Substitutions in an antibody Fv against a bacterial FeoA-like domain

The target is a bacterial ferrous iron transporter FeoA-like domain-containing protein: MKEHRSIRQMAVGEKACIARISAEGELGRRIRDMGLVPGAEVEIVGRAPLNDPVALRLKGFTLSLRNNEADYLFVAKRNGDQA

The starting Fv, with heavy (H:) and light (L:) chains each numbered sequentially: VH: EVQLVQSGGGLVKPGGSLRLSCAASGITFSDSDMSWVRQAPGKGLEWVSVIYSDGKTGYADSVKGRFTISRDNSKNTLYLQMNSLRAEDTAVYYCARLYHDMILGSYFDYWGQGTLVTVSS VL: DIQMTQSPSSLSASVGDRVTITCRASQSIAQFLNWYQQKPGKAPKLLIYAANRLQSGVPSRFSGSGSETEFTLTISSLHPDDFATYYCQQGFGPSPITFGQGTKVEIK

Predicted complex (target, then binder):
């Protein structure tokens, strides 16, 4: 739990690694099937400040996550300056 | 069959107010994200506002602070309250359902018939 | 904001012609590009979503292609019913949601 940030807190252009996924059931299965698993590197390539979907790039493809989907995804910095 | 039936347009003077309505049938309205899109005479489409199924909202900069999108899930109805109207708000206003998927993105799959709003002295 | 630029602004064509309309995004929008058809006095109608997926009930003569910043709508053989204005729209988010300026397809 320490040092984990929600995807919602990432800036556009920021890269990080998935640390934890709190979604269960079919949503959790779908998220993992898309390759959003612990250790996966992700990049925010678009995000609206007004609760629109966030665009998340993985290797080879891009997903559009609604805020209620993104709230299940937590990341860690690759090299920690924990200011 | 999905239907979005609009009402509430008309002629109004600058500075005036109008409320637009959009009654939905054939969809699970409470689970649907809804939007307003407008089209000035002879011009293209311009997004105005969105309301998500969880009640969160978004607005184009041109209407922020003047327009309020809302929904009544018990009546399956979407609203747009338009205040401090200006001549440049003259347009046909469409309601539309905004559908979203992780792979497919967002798109407007169902549209109302349009309601004309004319703002003129 | 993501600007969507369509080309051409208008074109004249005959029944049976192949018609191609291009949409360019000011930044990458991945596959998240939609196409709509609008006839005078009518609401827009969804044709294509996610760049190349046909909406239910849309004739197979319509097709879409492209990704990232460059997208194309093609009508393989123009029908009388296809004379209309066509809009692209980015479904990427962020706000604001943006449309191309439109392409009017007219009878020659």
């Amino acid at each position: 739990m320490k040092e984990h940030r929600s995807i919602r807190q990432m800036a556009v252009g920021e890269k990080a690694c998935i640390a934890r996924i709190s979604a269960e059931g079919e949503l959790g299965r779908r998220i993992r099937d898309m390759g959003l698993v612990p250790g996966a590197e992700v990049e925010i390539v678009g995000r609206a400040p007004l609760n629109d979907p966030v665009a998340l790039r993985l290797k080879g493809f891009t997903l559009s996550l609604r805020n209620n989907e993104a709230d299940y995804l937590f990341v860690a910095k690759r090299n920690g300056d924990q200011a | 069959e999905v239907q979005l039936v609009q009402s509430g347009g008309g002629l109004v003077k600058p500075g005036g107010s109008l409320r637009l309505s959009c009654a939905a049938s054939g969809i699970t309205f409470s689970d649907s994200d809804m939007s307003w899109v407008r089209q000035a005479p002879g011009k293209g489409l311009e997004w105005v506002s969105v309301i998500y199924s969880d009640g969160k909202t978004g607005y184009a900069d041109s209407v922020k602070g003047r327009f309020t999108i809302s929904r009544d899930n018990s009546k399956n109805t979407l609203y747009l309250q338009m205040n401090s109207l200006r001549a440049e708000d003259t347009a046909v206003y469409y309601c539309a359902r905004l559908y979203h998927d992780m792979i497919l993105g967002s798109y407007f799959d169902y549209w109302g018939q349009g309601t004309l709003v004319t703002v003129s002295s | 904001d993501i600007q969507m630029t369509q080309s051409p602004s208008s074109l004249s064509a005959s029944v049976g012609d192949r018609v191609t309309i291009t949409c360019r995004a000011s930044q990458s929008i991945a596959q998240f590009l939609n196409w709509y058809q609008q006839k005078p006095g009518k609401a827009p109608k969804l044709l294509i979503y996610a760049a190349n997926r046909l909406q239910s009930g849309v004739p197979s003569r319509f097709s879409g292609s492209g990704s990232e910043t460059e997208f194309t709508l093609t009508i393989s053989s123009l029908h009388p019913d296809d004379f209309a204005t066509y809009y692209c729209q980015q479904g990427f988010g962020p706000s604001p949601i943006t449309f191309g300026q439109g392409t009017k397809v007219e009878i020659k």

All structures and binding outcomes here were predicted by computation, and none was measured.

The first mutant, L:S95D in CDR-L3, was predicted to be tolerated, with no real change in affinity. L:Ser95 had rested against Leu50 in a target loop, and the aspartate lay against neighbouring Pro49 instead. Neither offers a charged partner, so the starting Fv remained the working design.

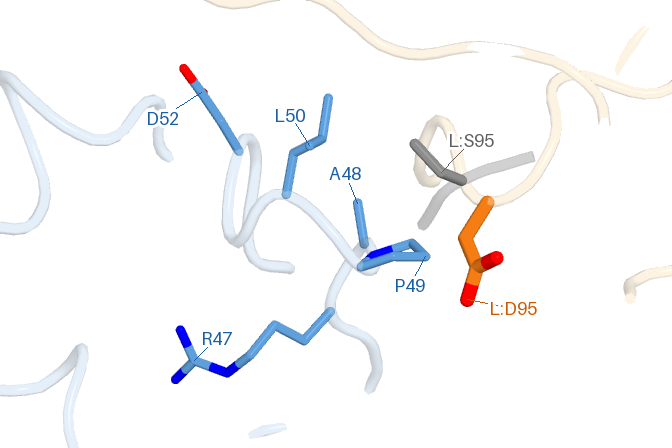
L:S95D beside target Arg47 to Asp52, with the old side chain gray, the new one orange and target residues blue. The close-ups each come from a single predicted structure, whose polar contacts are dashed; the description keeps to bonds found in a majority of the models.

H:Y52K in CDR-H2 also left predicted affinity about the same. The tyrosine had packed against target Arg66, whereas the lysine formed a salt bridge with target Asp52. Its positive charge also sat near Arg66, which may have offset the gain.

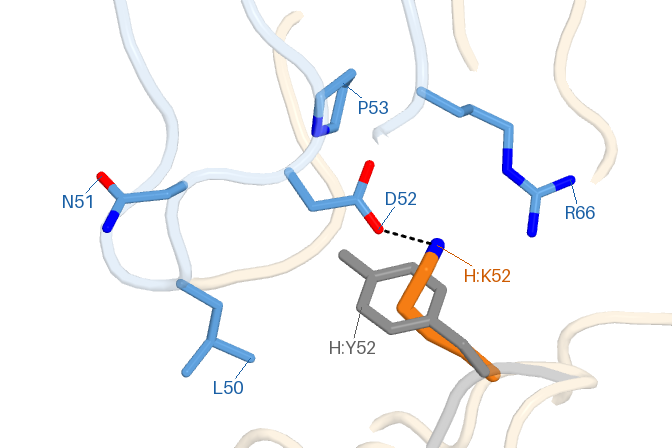
H:Y52K with target Leu50 to Pro53 and Arg66.

L:P94S in CDR-L3 was predicted to be tolerated. The proline had only grazed target Ala48 and Asp52, and the serine grazed Ala48 alone. A hydrogen bond from H:His100 to target Ser64 also disappeared, at no evident cost.

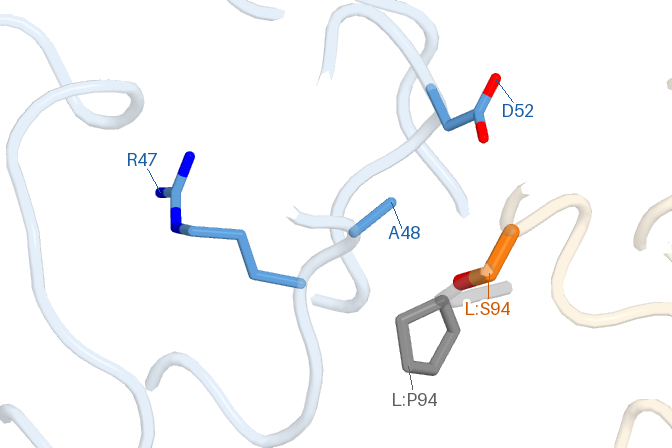
L:P94S near target Arg47, Ala48 and Asp52.

Shortening a CDR-L1 amide with L:Q31N made little difference to predicted affinity. The glutamine had hydrogen bonded to the backbone of target Thr62, while the asparagine made no lasting contact. That bond apparently contributed little by itself.

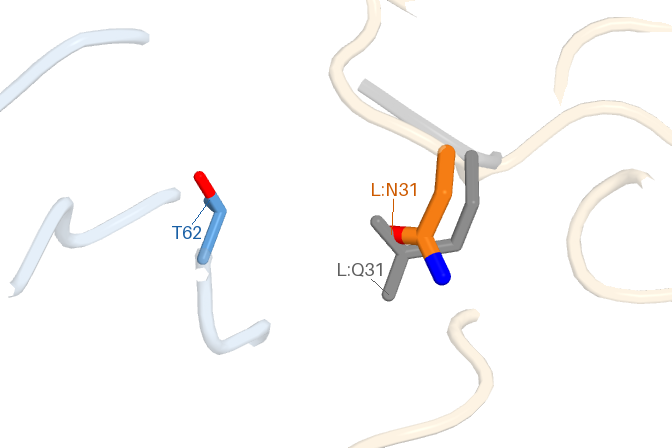
L:Q31N next to target Thr62.

H:G58I in CDR-H2 was predicted to be neutral. Isoleucine packed against target Leu50, which the glycine had only brushed, but this hydrophobic pairing brought no clear benefit. The working design was still the starting Fv.

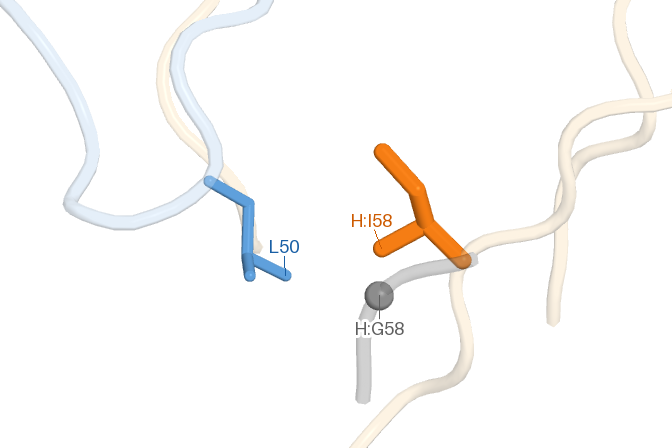
H:G58I next to target Leu50.

Predicted affinity was lower for H:K56Q/H:M102Y. In CDR-H2, the glutamine skimmed target Leu50 and Asn67, where the lysine had made no stable contact. In CDR-H3, H:Met102 had packed against target Leu65 and Glu69. The tyrosine kept its backbone hydrogen bond to target Ser64 but leaned on Met34 instead. H:Ile103 lost its own contact with Met34, and the salt bridge from H:Asp101 to target Arg30 broke. H:Tyr52 also traded packing on target Arg66 for a hydrogen bond to the backbone of target Asp52. The ring may have disturbed CDR-H3, although the two substitutions were not separated.

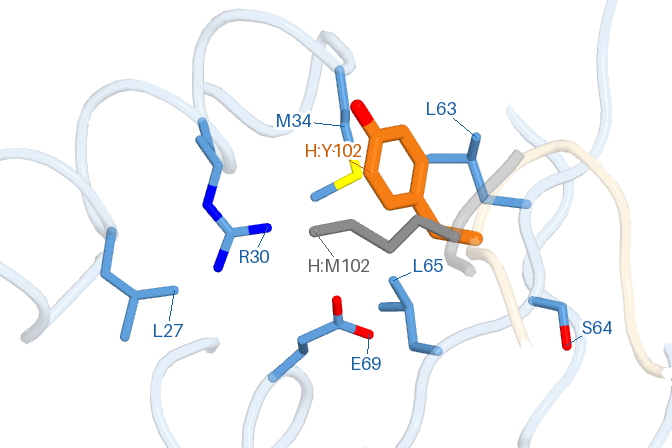
H:M102Y among target Leu27, Arg30, Met34, Leu63 to Leu65 and Glu69.

L:G93I in CDR-L3 was predicted to be advantageous and became the working design. Glycine had made no sustained contact, whereas isoleucine packed against target Arg47 and Ala48, where a strand runs into a loop. A branched hydrophobic side chain probably covered surface that had been left unused. The gain came even though H:Asp54 now lay near the like charge of target Asp52.

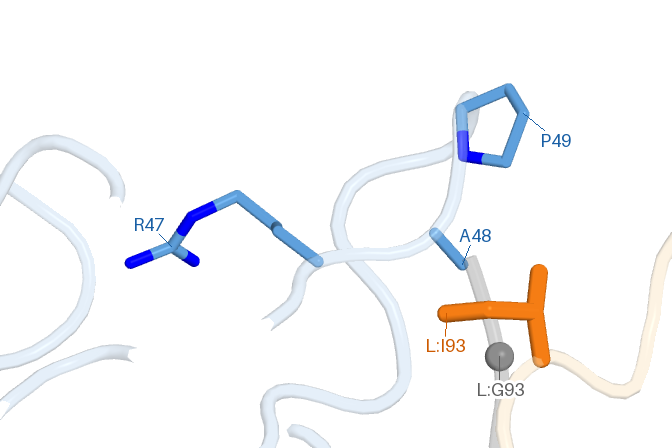
L:G93I against target Arg47, Ala48 and Pro49.

H:H100S/L:I93F was predicted to be severely damaging. H:His100 in CDR-H3 had packed against target Ser64 and Arg66 and hydrogen bonded to both the side chain and backbone of Ser64. Serine held none of these contacts. The phenylalanine still packed on target Arg47 and Ala48, and H:Asp54 no longer sat close to target Asp52. Losing the histidine is thus the likelier cause, though neither substitution was tested alone.

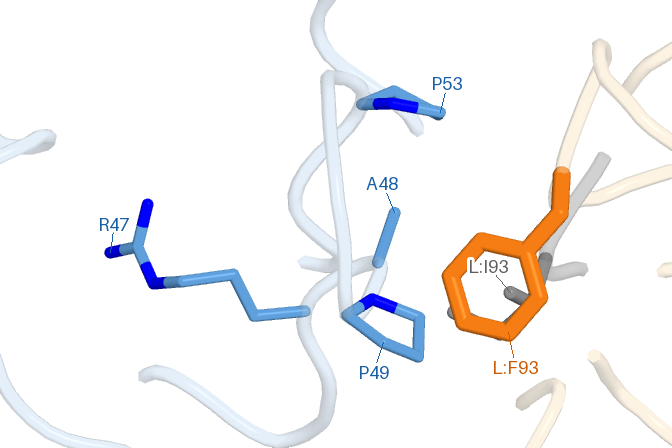
L:I93F with target Arg47 to Pro49 and Pro53.

With H:M102H/L:S95Y, predicted affinity fell. The tyrosine packed against target Pro49 and Leu50, where L:Ser95 now only grazed Pro49. The histidine kept the backbone bond to target Ser64 but moved from Leu65 and Glu69 onto Met34. Once again, H:Asp101 lost target Arg30 and H:Ile103 lost Met34. The repeated pattern suggests that a ring at H:102 fits poorly, though a share for L:S95Y cannot be excluded.

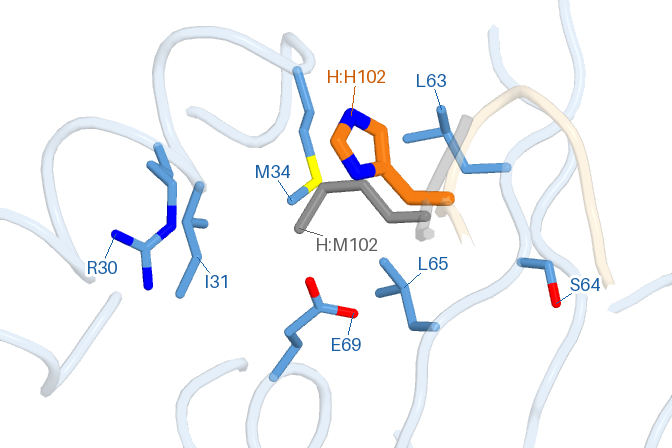
H:M102H among target Arg30, Ile31, Met34, Leu63 to Leu65 and Glu69.

The conservative pair H:I103V/L:F92W was predicted to be tolerated, without a gain. Valine in CDR-H3 touched target Met34 as isoleucine had. Tryptophan in CDR-L3 covered the same strand residues as phenylalanine: target Val45, Gly46 and Ala55. The working design was unchanged.

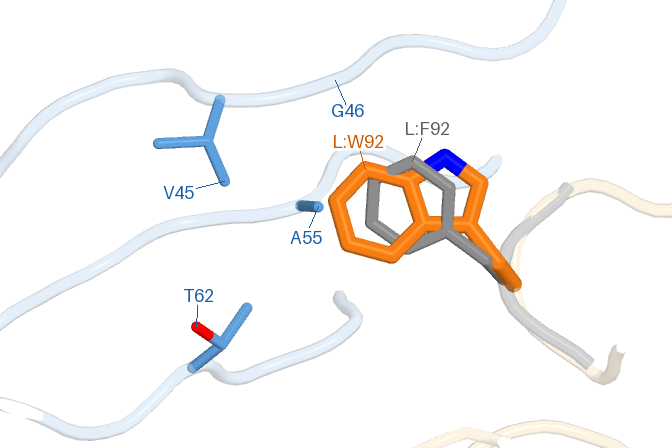
L:F92W over target Val45, Gly46, Ala55 and Thr62.

H:Y52K/L:S95D raised predicted affinity, and both substitutions joined L:Ile93 in the working design. The lysine gave up the tyrosine's packing on target Arg66 for a salt bridge and a backbone hydrogen bond with target Asp52. The aspartate packed on target Leu50, where serine had only brushed Pro49. Each substitution had been neutral alone in the starting Fv, so the benefit may depend on their combination or on the presence of L:Ile93.

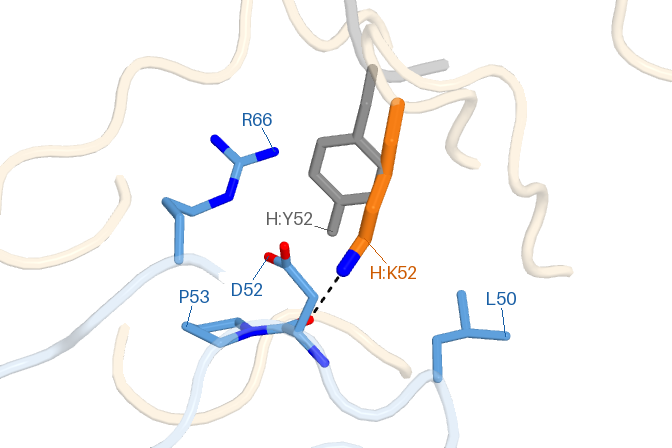
H:Y52K with target Leu50, Asp52, Pro53 and Arg66.

H:G105I in CDR-H3 was predicted to be highly damaging. The glycine had made only glancing contact with target Ser64, and the mutant could not be placed on the target with confidence, so there were no reliable new contacts to compare. There may be no room for a branched side chain here, or the loop may need glycine's backbone freedom.

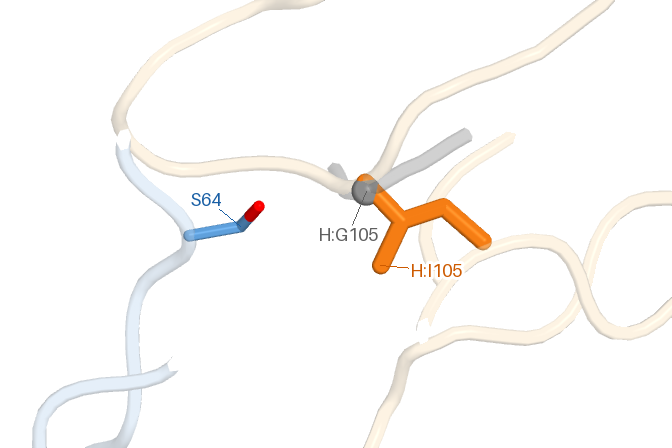
H:G105I near target Ser64.

H:D33W in CDR-H1 lowered predicted affinity. The aspartate had formed a salt bridge with target Arg66. Tryptophan packed against target Asp52, Pro53 and Arg66, and H:Ser53 gained a hydrogen bond to Arg66. These additions apparently could not replace a negative charge beside the arginine.

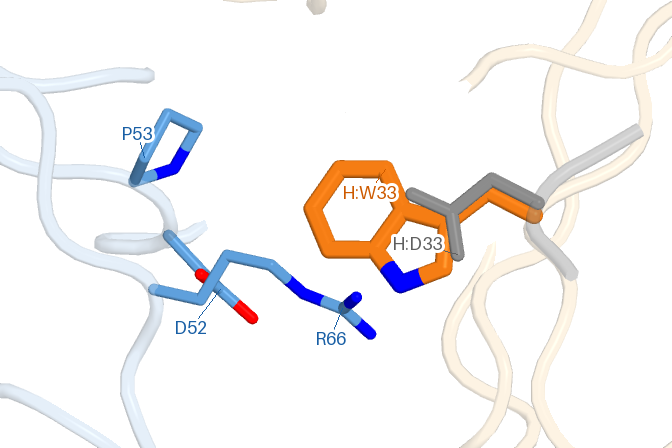
H:D33W against target Asp52, Pro53 and Arg66.

L:P94T was predicted to be tolerated but was not carried forward. By now L:Pro94 packed against target Pro53, and threonine did the same. Together with the earlier serine, this suggests that the proline ring is not essential.

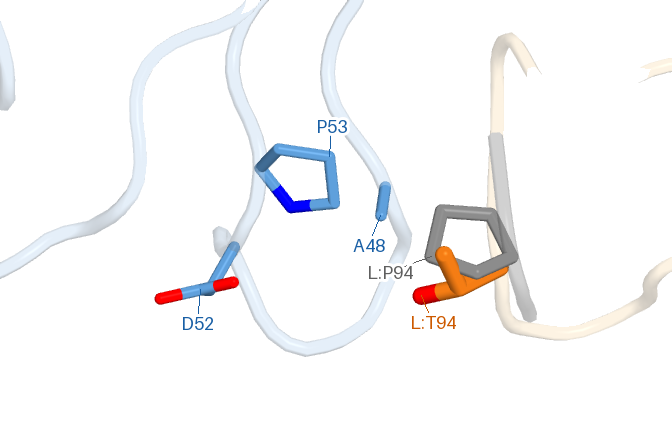
L:P94T with target Ala48, Asp52 and Pro53.

Predicted affinity was far lower for L:F32P/L:F92L. L:Phe32 in CDR-L1 had lain along the target strand at Thr62, Leu63 and Ser64, and proline lost that contact. Leucine kept target Ala55 but no longer reached Val45 or Gly46. Hydrogen bonds from H:His100 to target Ser64 and from L:Gln31 to the target Thr62 backbone also went. Less aromatic cover on the strands, perhaps with a loop distorted by proline, could explain the drop, but the blame cannot be divided between the substitutions.

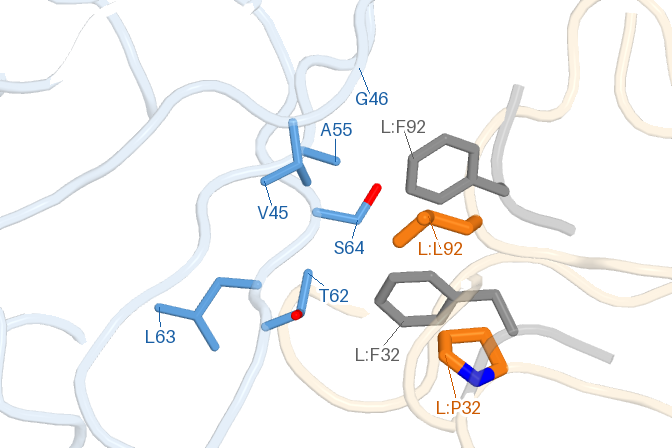
L:F92L and L:F32P with target Val45, Gly46, Ala55 and Thr62 to Ser64.

H:I103A was predicted to be advantageous and was added to the working design. Alanine still packed on target Met34, and neighbouring H:Met102 gained contact with Arg30 on the same helix, while L:Asp95 lost target Leu50. The smaller side chain may have let CDR-H3 settle closer to the helix. The earlier valine, tested alongside L:F92W, may not have been small enough.

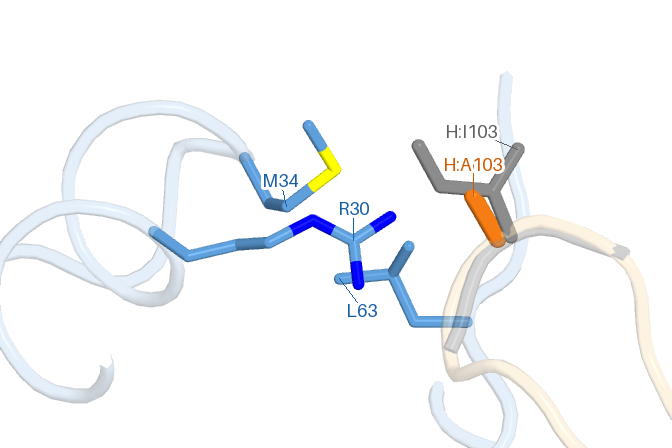
H:I103A with target Arg30, Met34 and Leu63.

H:M102F was predicted to be damaging. Phenylalanine kept the methionine's contacts with target Arg30, Met34, Leu65 and Glu69 and its backbone bond to Ser64, and it added Ile31 and Leu63. The contacts alone therefore do not explain the loss. Since every mutant with a ring here fared worse, the site may suit a slender, flexible chain.

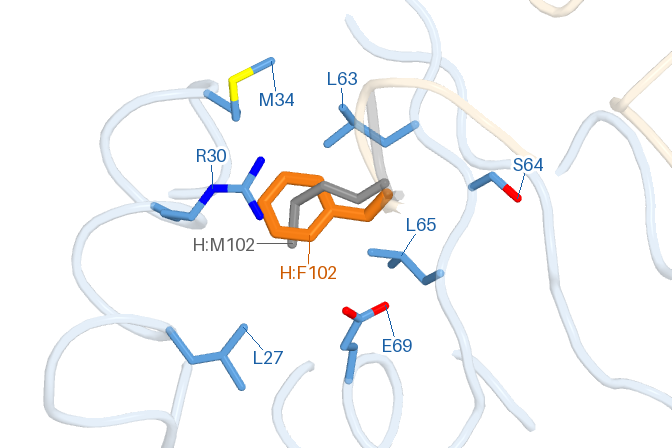
H:M102F among target Leu27, Arg30, Met34, Leu63 to Leu65 and Glu69.

The best design overall carried H:Y52K/H:I103A/L:G93I/L:S95D. Its predicted affinity was much higher than that of the starting Fv, and its modelled interface was moderately confident.

Its sequence was: VH: EVQLVQSGGGLVKPGGSLRLSCAASGITFSDSDMSWVRQAPGKGLEWVSVIKSDGKTGYADSVKGRFTISRDNSKNTLYLQMNSLRAEDTAVYYCARLYHDMALGSYFDYWGQGTLVTVSS VL: DIQMTQSPSSLSASVGDRVTITCRASQSIAQFLNWYQQKPGKAPKLLIYAANRLQSGVPSRFSGSGSETEFTLTISSLHPDDFATYYCQQGFIPDPITFGQGTKVEIK

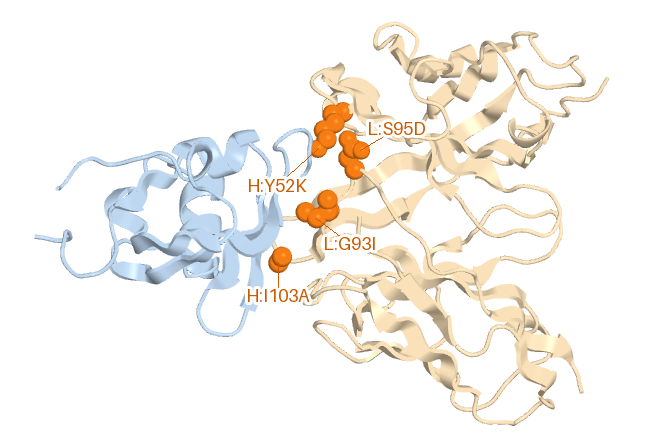
The final complex, with the target pale blue, the binder pale orange and the side chains that differ from the start as orange spheres.

Against this target, the predictions favor a binder anchored on the strand from Thr62 to Leu65. That means histidine at H:100 to hydrogen bond with Ser64, flexible methionine at H:102 between that strand and the helix bearing Arg30 and Met34, and phenylalanine at L:32. Small side chains suit the nearby CDR-H3 positions, with alanine at H:103 and glycine at H:105. Over the target's Val45 to Ala48 stretch, they favor an aromatic at L:92 and a hydrophobic residue such as isoleucine at L:93.

The favored charges complement the target's: aspartate at H:33 for Arg66, and lysine at H:52 for Asp52, which helped in company with L:Asp95 and L:Ile93. The salt bridges from H:Asp101 to target Arg30 and from framework L:Glu68 to target Arg57 were present in the final model but never tested directly. L:31, L:94 and H:58 appear more forgiving. The predictions argue against rings at H:102, bulk at H:105, trading the H:33 charge for packing, and mutants that strip away H:His100 or the light chain's aromatic pair.